Our target is a DUF1653 domain-containing protein from an unclassified member of the Caudoviricetes, the tailed phages.

The target sequence: MTCDYRDYTNYPHRVGDVYRLGESEDAWYYILAMVEGDPVNDDWLKYALISLNGGNRWVEPITLDRDSERPCDALSEEEFSALVGHEEREAFVKVPGKLYFSPLH

The binder is a nanobody, and it starts as: QVQLQESGGGLVQAGGSLRLSCAGSGRMSSIRSMAWFRQAPGKEREFVSSIFLEQNVLVYRDSVKGRFTIARDNAANAVYLQMNSLKPEDTAVYYCAAFDRYTRETYWGQGTQVTVSS

Predicted complex (target, then binder):
Amino acid sequence: MTCDYRDYTNYPHRVGDVYRLGESEDAWYYILAMVEGDPVNDDWLKYALISLNGGNRWVEPITLDRDSERPCDALSEEEFSALVGHEEREAFVKVPGKLYFSPLH
Amino acid sequence: QVQLQESGGGLVQAGGSLRLSCAGSGRMSSIRSMAWFRQAPGKEREFVSSIFLEQNVLVYRDSVKGRFTIARDNAANAVYLQMNSLKPEDTAVYYCAAFDRYTRETYWGQGTQVTVSS
């Protein structure tokens, strides 16, 4: 079984998307990541929000059963809300545009 | 687990102030955020304000920004909501909530009534 389903209509939260908690210079940033599971061999995958400013994950990962009729690199709004916490969902704002990296030494 | 107890509600005239308190007991070390929600009769419960404890981030509903202030008492497991410039539309039962990082459970207090008369 492969992870090649490409219809993201109901899956707006992509692995690699970045979310902001707070405002401006005091903001904390988290990236949506697939953190466990083999998309080729396993019937499940785990997803988490990982801190980009250091520190821990936002909360423990969620485990979702793998389904061939959904993208495995994205979450629905309900799944993302469950990952974050339904009552805290509104505090996390997706970062618009691209995340820019400057690899410095 | 975690138990929350609100206090400080009451009847106040428009333009007045109230300070709500939420005291937490039990295993508070796993709590990532604490928040205030409110519910007016016939309406759904709505977010008012939250404090994210590790991040030290404060969040406010737009309609209360500049009038309400959420704060944490470092010496106690308590969170406060200072409500200034109160309006009749702020009339509601106010609930304290705490979010557990590990279980994803939200713990709720029993609520405290705030009534703002015109």

The site has a helical part, from A82 to A91, that displays the acidic E87, E88 and E90. Beside it are the strand residues L21, W28 and Y30, and a loop carrying W58 and E60. Numbering is sequential along each chain, with no antibody scheme applied.

Every structure here is a model, and every judgment that binding rises or falls comes from computation, not measurement. Each variant is compared with the best design so far, which we call the parent.

## Positions 57 and 99

We begin with V57A/F99Y, whose predicted grip on the target is tighter than before. In CDR2, the smaller A57 still rests on target L21 but gives up target G22. In CDR3, Y99 adds a hydroxyl and lies against target G85 and E88, as the phenylalanine did.

Elsewhere, binder E54 gains a hydrogen bond to target N56, and binder R101 meets target E60. The benefit may be indirect, and we cannot assign it to either substitution. Both carry forward.

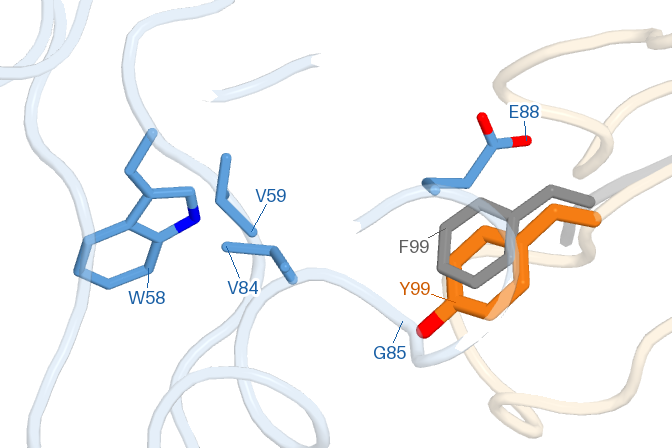
F99Y near target W58, G85 and E88, with the old side chain gray, the new one orange and target residues blue. Throughout, dashed lines are the polar contacts of just the one model drawn; the text goes by what most predictions agree on, which may be fewer bonds.

## Position 52

The F52M variant is predicted to lose a great deal of affinity. In the parent, this CDR2 phenylalanine sits against target L21, A91, F92 and E88, a mostly nonpolar patch. With methionine, the binder cannot be placed reliably. Methionine is hydrophobic too, so the patch probably needs the shape of the ring as well. We keep the parent.

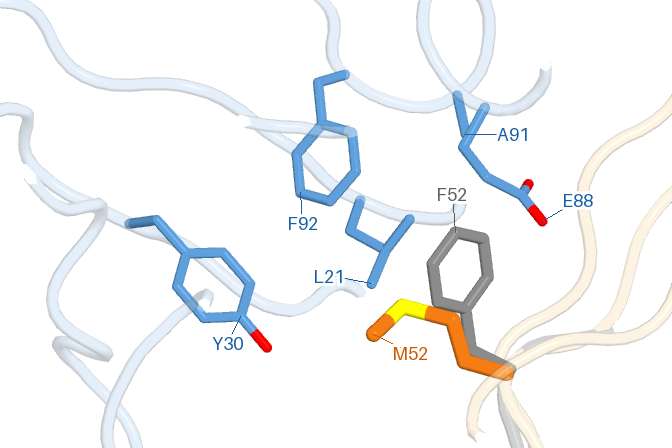
F52M laid onto the parent's pose, near target L21, A91 and F92.

## Positions 35, 55 and 56

The binder with A35H/Q55P/N56P is predicted to outbind the parent. In CDR1, alanine had no consistent contact, whereas H35 reaches target E87 and E88. In CDR2, P55 stays against target L21 and W28 but loses the glutamine's hydrogen bonds to W28 and Y30. P56, previously disengaged, now leans on target W28 and hydrogen bonds to it through the backbone.

Prolines restrict a loop and stack well on aromatic rings, while histidine suits acidic neighbors. Either effect might offset the losses, which include binder R32's bond to the target V84 backbone and R101's contact with target E60. All three substitutions join the parent.

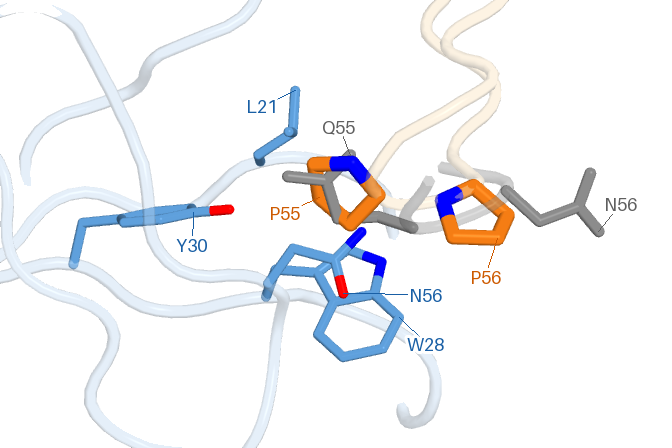
Q55P/N56P beside target L21, W28 and Y30.

## Positions 33, 35 and 106

With S33Y/H35Y/T106D, the modelled grip is far looser, and no trustworthy pose emerges. In the parent, S33 of CDR1 hydrogen bonds to target E88, T106 of CDR3 does the same to target E87, and H35 touches both. The tyrosines may crowd these glutamates, and the aspartate may repel them.

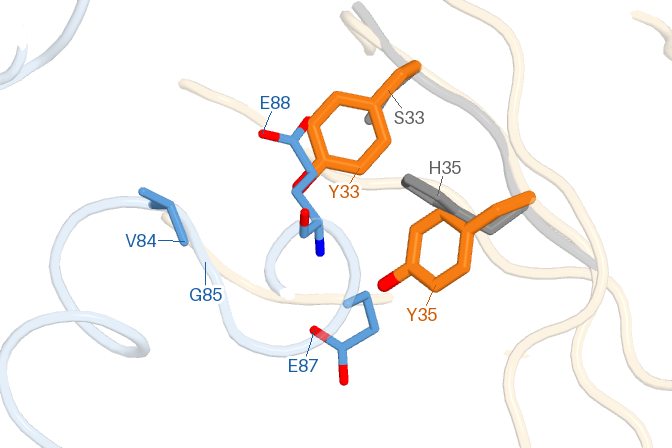
S33Y/H35Y laid onto the parent's pose, near target E87 and E88.

## Positions 55, 58 and 99

The P55S/L58A/Y99L variant loses much of its predicted affinity and has no dependable pose. It removes the proline against target L21 and W28, and the aromatic ring over target G85 and E88. It also trims L58 in CDR2, which only grazes target G22 and E23. Lost packing is a plausible cause, though we cannot say where it matters most.

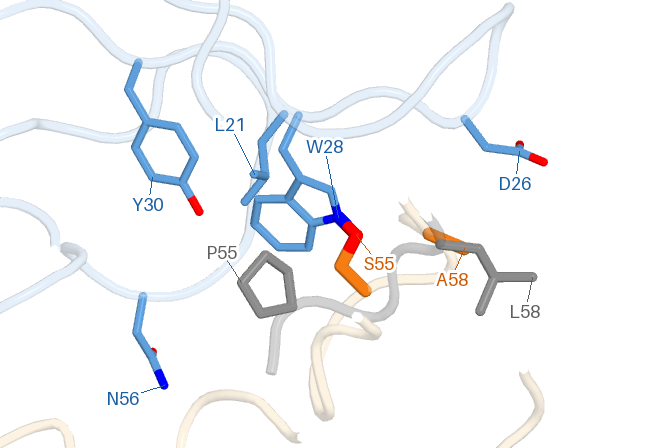
P55S/L58A near target L21, W28 and Y30.

## Position 104

The binder with R104F is predicted to underperform the parent by a wide margin. This CDR3 arginine hydrogen bonds to the backbone of target E60, A82 and L83. Phenylalanine still touches E60, but its side chain cannot donate hydrogen bonds. The pose shifts, and binder H35 leaves target E87. We can infer that the arginine anchors the binder by tying the target's loop and helix together.

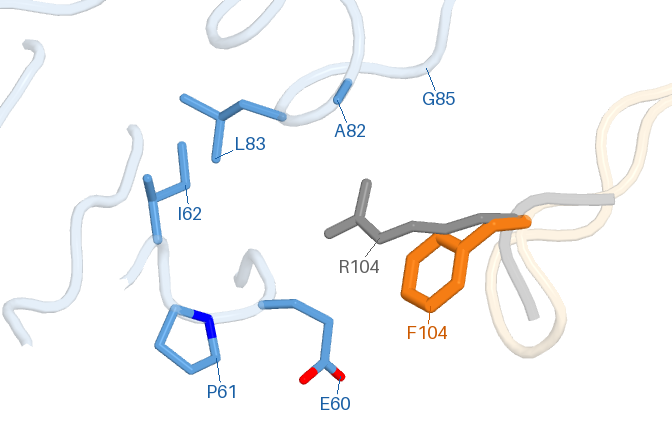
R104F near target E60, A82 and L83.

## Position 57

A57R leaves the predicted grip far looser than before. The parent's alanine rests on target L21, and with arginine no convincing pose is found. A long, charged side chain probably fits poorly against this leucine, where both alanine and the original valine found room.

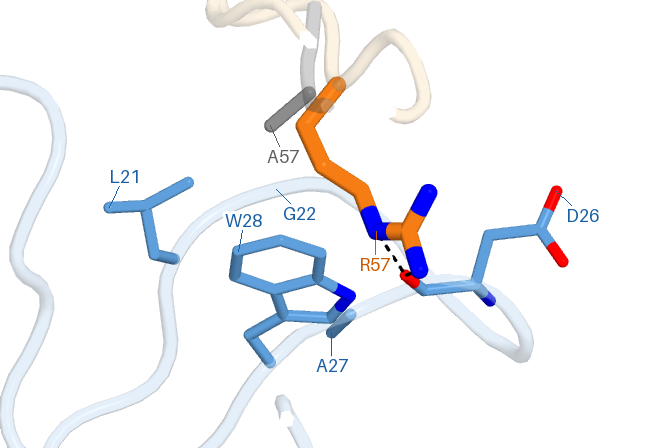
A57R near target L21, G22 and W28.

## Position 35

The H35R variant suffers a large loss of computed affinity. Histidine lies against target E87 and E88, so a positive charge might seem a natural partner, yet the model cannot settle on a pose. Arginine may simply be too long here, and opposite charges help only if the side chain fits.

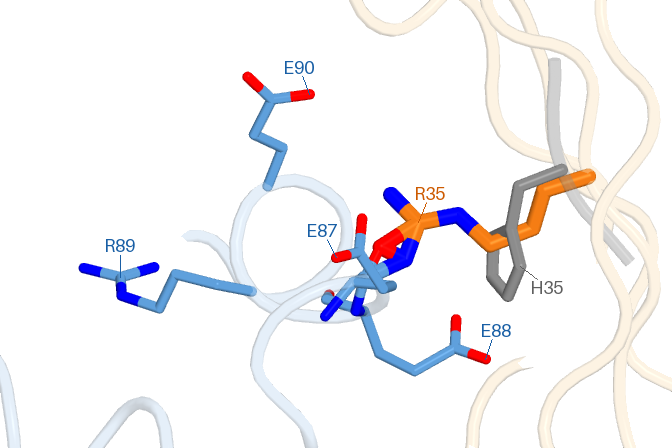
H35R beside target E87, E88 and E90.

## Positions 52 and 99

The binder with F52Y/Y99Q is expected to underperform the parent, plainly though not drastically. Y52 keeps target L21, E88 and A91 and adds a hydrogen bond to E88, but it loses target F92. Q99 contacts target G85 and E88, as the tyrosine did.

Meanwhile, binder S33 no longer nestles against target E88, and H35 slips from target E87. The new hydrogen bond does not appear to make up for the lost packing, although either substitution could be responsible.

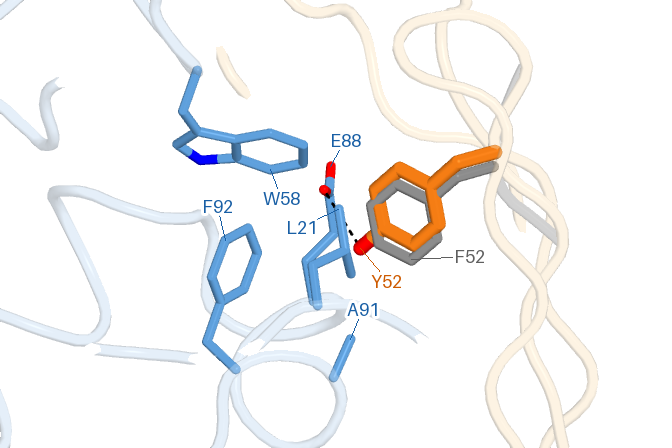
F52Y among target L21, E88, A91 and F92.

## Positions 35, 57 and 58

For H35A/A57V/L58T, the predicted grip is much looser, and the binder's placement is uncertain. The variant withdraws histidine from target E87 and E88, enlarges the residue on target L21, and alters the peripheral L58. Both A35 and V57 were in the starting design, so residues that once served may not suit the remodelled binder. The threonine could also contribute.

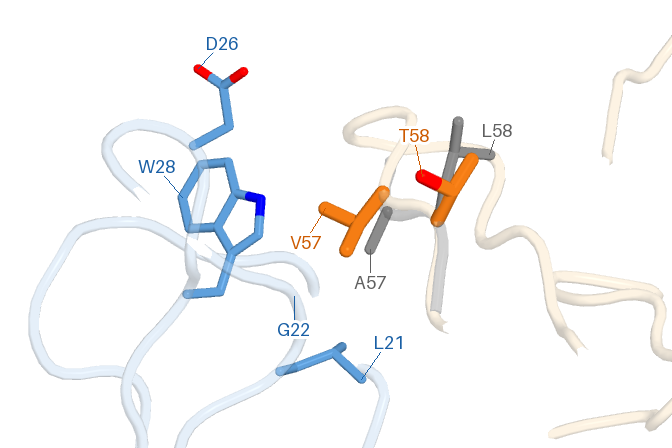
A57V/L58T near target L21, G22 and W28.

## Position 52 again

The F52H variant is computed to lose affinity heavily, with no reliable pose. Histidine keeps a flat ring, but a smaller and more polar one. That is probably a poor match for target L21, A91 and F92, which the phenylalanine covers.

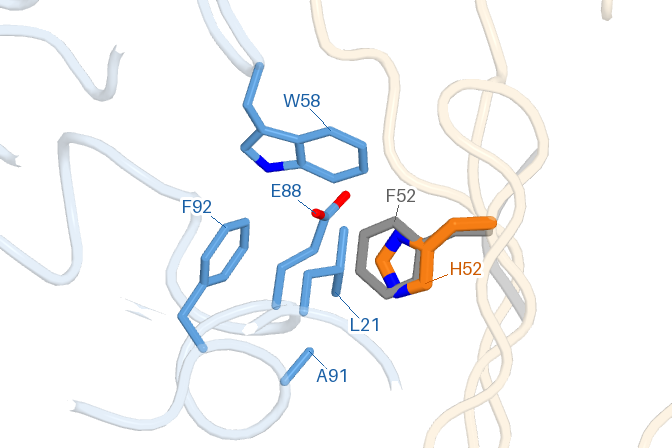
F52H among target L21, A91 and F92.

## Positions 55 and 101

The binder with P55E/R101I falls far short of the parent in predicted binding and cannot be placed with confidence. Glutamate brings a charge to where proline meets target L21 and W28. Isoleucine takes one away from CDR3, where R101 only brushes target W58, V59, E60 and E88. Both changes make the binder more negative, which may be unwelcome at an acidic site.

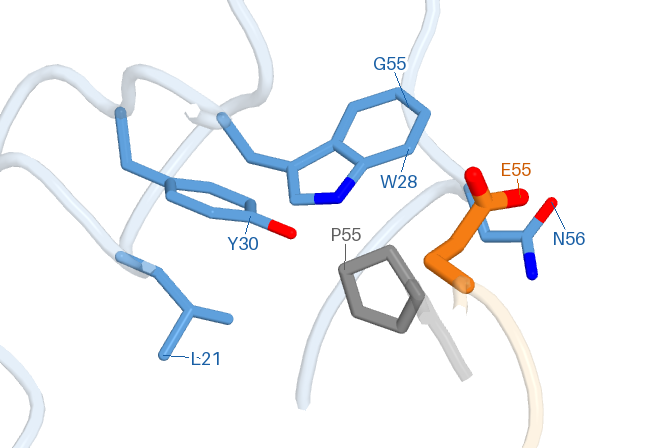
P55E laid onto the parent's pose, near target L21, W28 and Y30.

## Position 106

With T106R, the modelled grip is tighter than before. Threonine touched target E87 and hydrogen bonded to it. Arginine forms a salt bridge with that glutamate and extends to target H86, while W108 in the binder's framework gains its own hydrogen bond to E87.

Here a single substitution earns the credit. Position 106, unlike position 35, seems to have room for a long, positive side chain. R106 carries forward into the new parent.

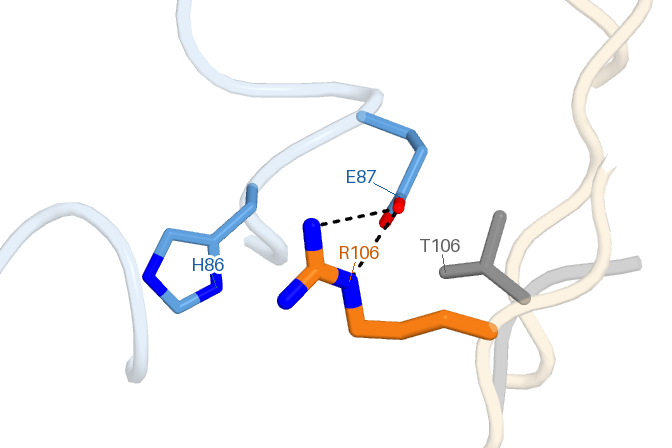
T106R beside target H86 and E87.

## Positions 99, 102 and 106

The Y99W/Y102E/R106F variant is predicted to lose much of its affinity, and no credible pose remains. All three positions lie in CDR3. Tryptophan adds bulk over target G85 and E88, glutamate replaces the ring against target W58, and phenylalanine cannot form the salt bridge to target E87. Any of these could account for the loss.

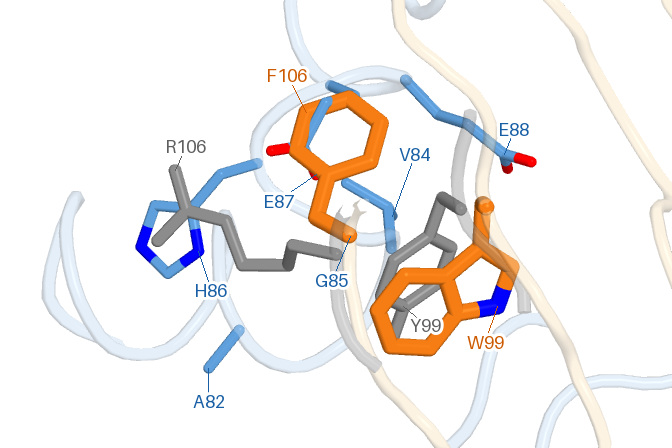
Y99W/R106F laid onto the parent's pose, near target G85, H86, E87 and E88.

## Positions 52 and 106

The binder with F52E/R106A is expected to trail the parent badly, and its pose is unresolved. Glutamate puts a negative charge into the nonpolar patch, right beside target E88. Alanine removes the side chain that paired with target E87. Both look unfavorable, but this variant cannot separate them.

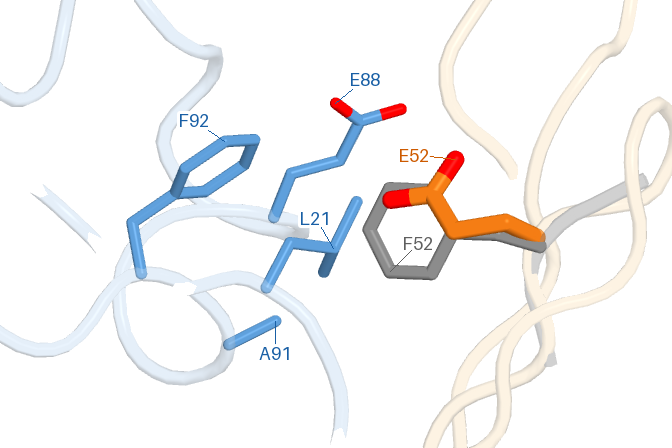
F52E laid onto the parent's pose, near target L21, E88 and F92.

## Positions 52, 55 and 58

F52Y/P55K/L58W gives a far looser predicted grip, with no secure placement. Tyrosine adds a hydroxyl at the nonpolar patch. Lysine replaces a proline that, in this parent, touches target L21, W28, G55 and R57, and its charge may be repelled by that arginine. Tryptophan adds bulk near target G22 and E23, so CDR2 is disturbed in several ways at once.

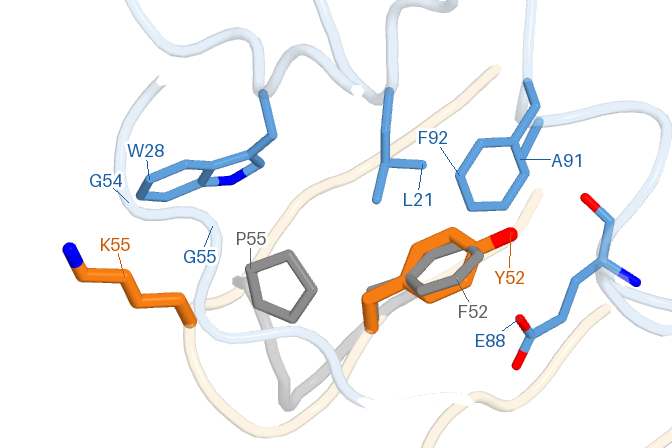
P55K/F52Y laid onto the parent's pose, near target L21, W28 and F92.

## Positions 55, 99 and 101

The P55I/Y99R/R101Y variant sheds much of its computed affinity and lacks a reliable pose. Isoleucine keeps position 55 nonpolar but gives up proline's constraint on the backbone.

In this parent, binder R101 forms a salt bridge with target E88 and touches target V59 and R57, despite the like charge of the latter. Moving the arginine to position 99, where tyrosine met target G85 and E88, does not rescue this combination.

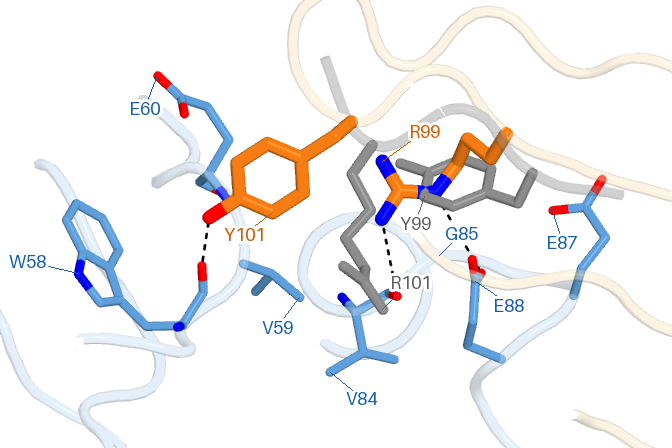
R101Y/Y99R near target V59, G85 and E88.

## Positions 52, 54 and 56

The binder with F52W/E54S/P56V is predicted to underperform the parent severely, and its pose is left undetermined. Tryptophan may be too large for the space among target L21, A91 and F92. Valine removes the proline that leans on target W28. The CDR2 residue E54 only skims target N56 and R57, so its contacts explain little.

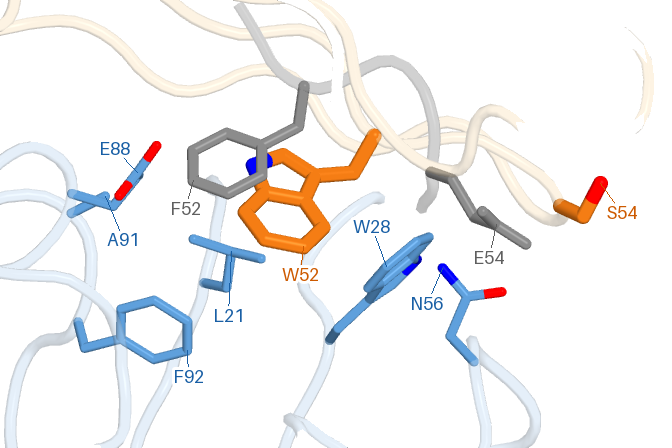
F52W/E54S near target L21, N56 and F92.

## What this target wants

The best design overall carries A35H/Q55P/N56P/V57A/F99Y/T106R. Its predicted binding is far better than the starting design's, although the modelled interface is only moderately confident.

Its sequence is: QVQLQESGGGLVQAGGSLRLSCAGSGRMSSIRSMHWFRQAPGKEREFVSSIFLEPPALVYRDSVKGRFTIARDNAANAVYLQMNSLKPEDTAVYYCAAYDRYTRERYWGQGTQVTVSS

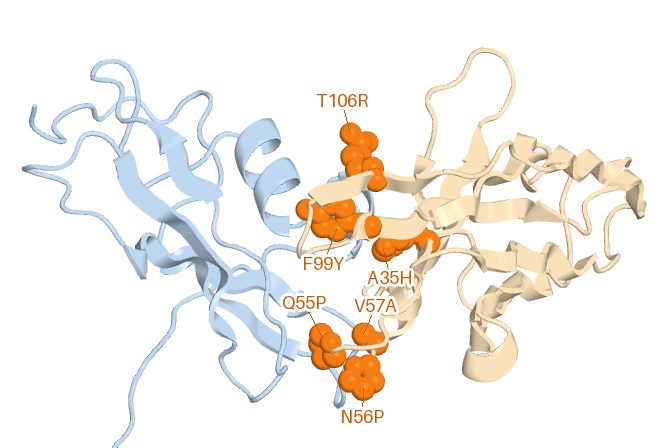
The final complex, with the target pale blue, the binder pale orange and the side chains that differ from the start as orange spheres.

On the nonpolar side of the site, the predictions favor phenylalanine at binder position 52, against target L21, A91 and F92. Every variant that replaced it fared worse. They also favor compact residues around target L21 and W28, namely P55, P56 and A57, though each arrived alongside other substitutions.

On the acidic side, they favor hydrogen bond donors and well-placed positive charge. Binder R104 holds the backbone of target E60 and A82, while R106 and W108 engage target E87. Binder S33 and R101 engage target E88, and H35 touches both glutamates. The tyrosines at 99 and 102 cover target G85 and W58, respectively, with less evidence for their individual importance.

The predictions argue against arginine at 35 or 57, against losing the hydrogen bonds at 104 and, more tentatively, against acidic residues near the target's glutamates. What they favor is a close nonpolar fit from CDR2, with long, positive side chains reaching in from CDR3.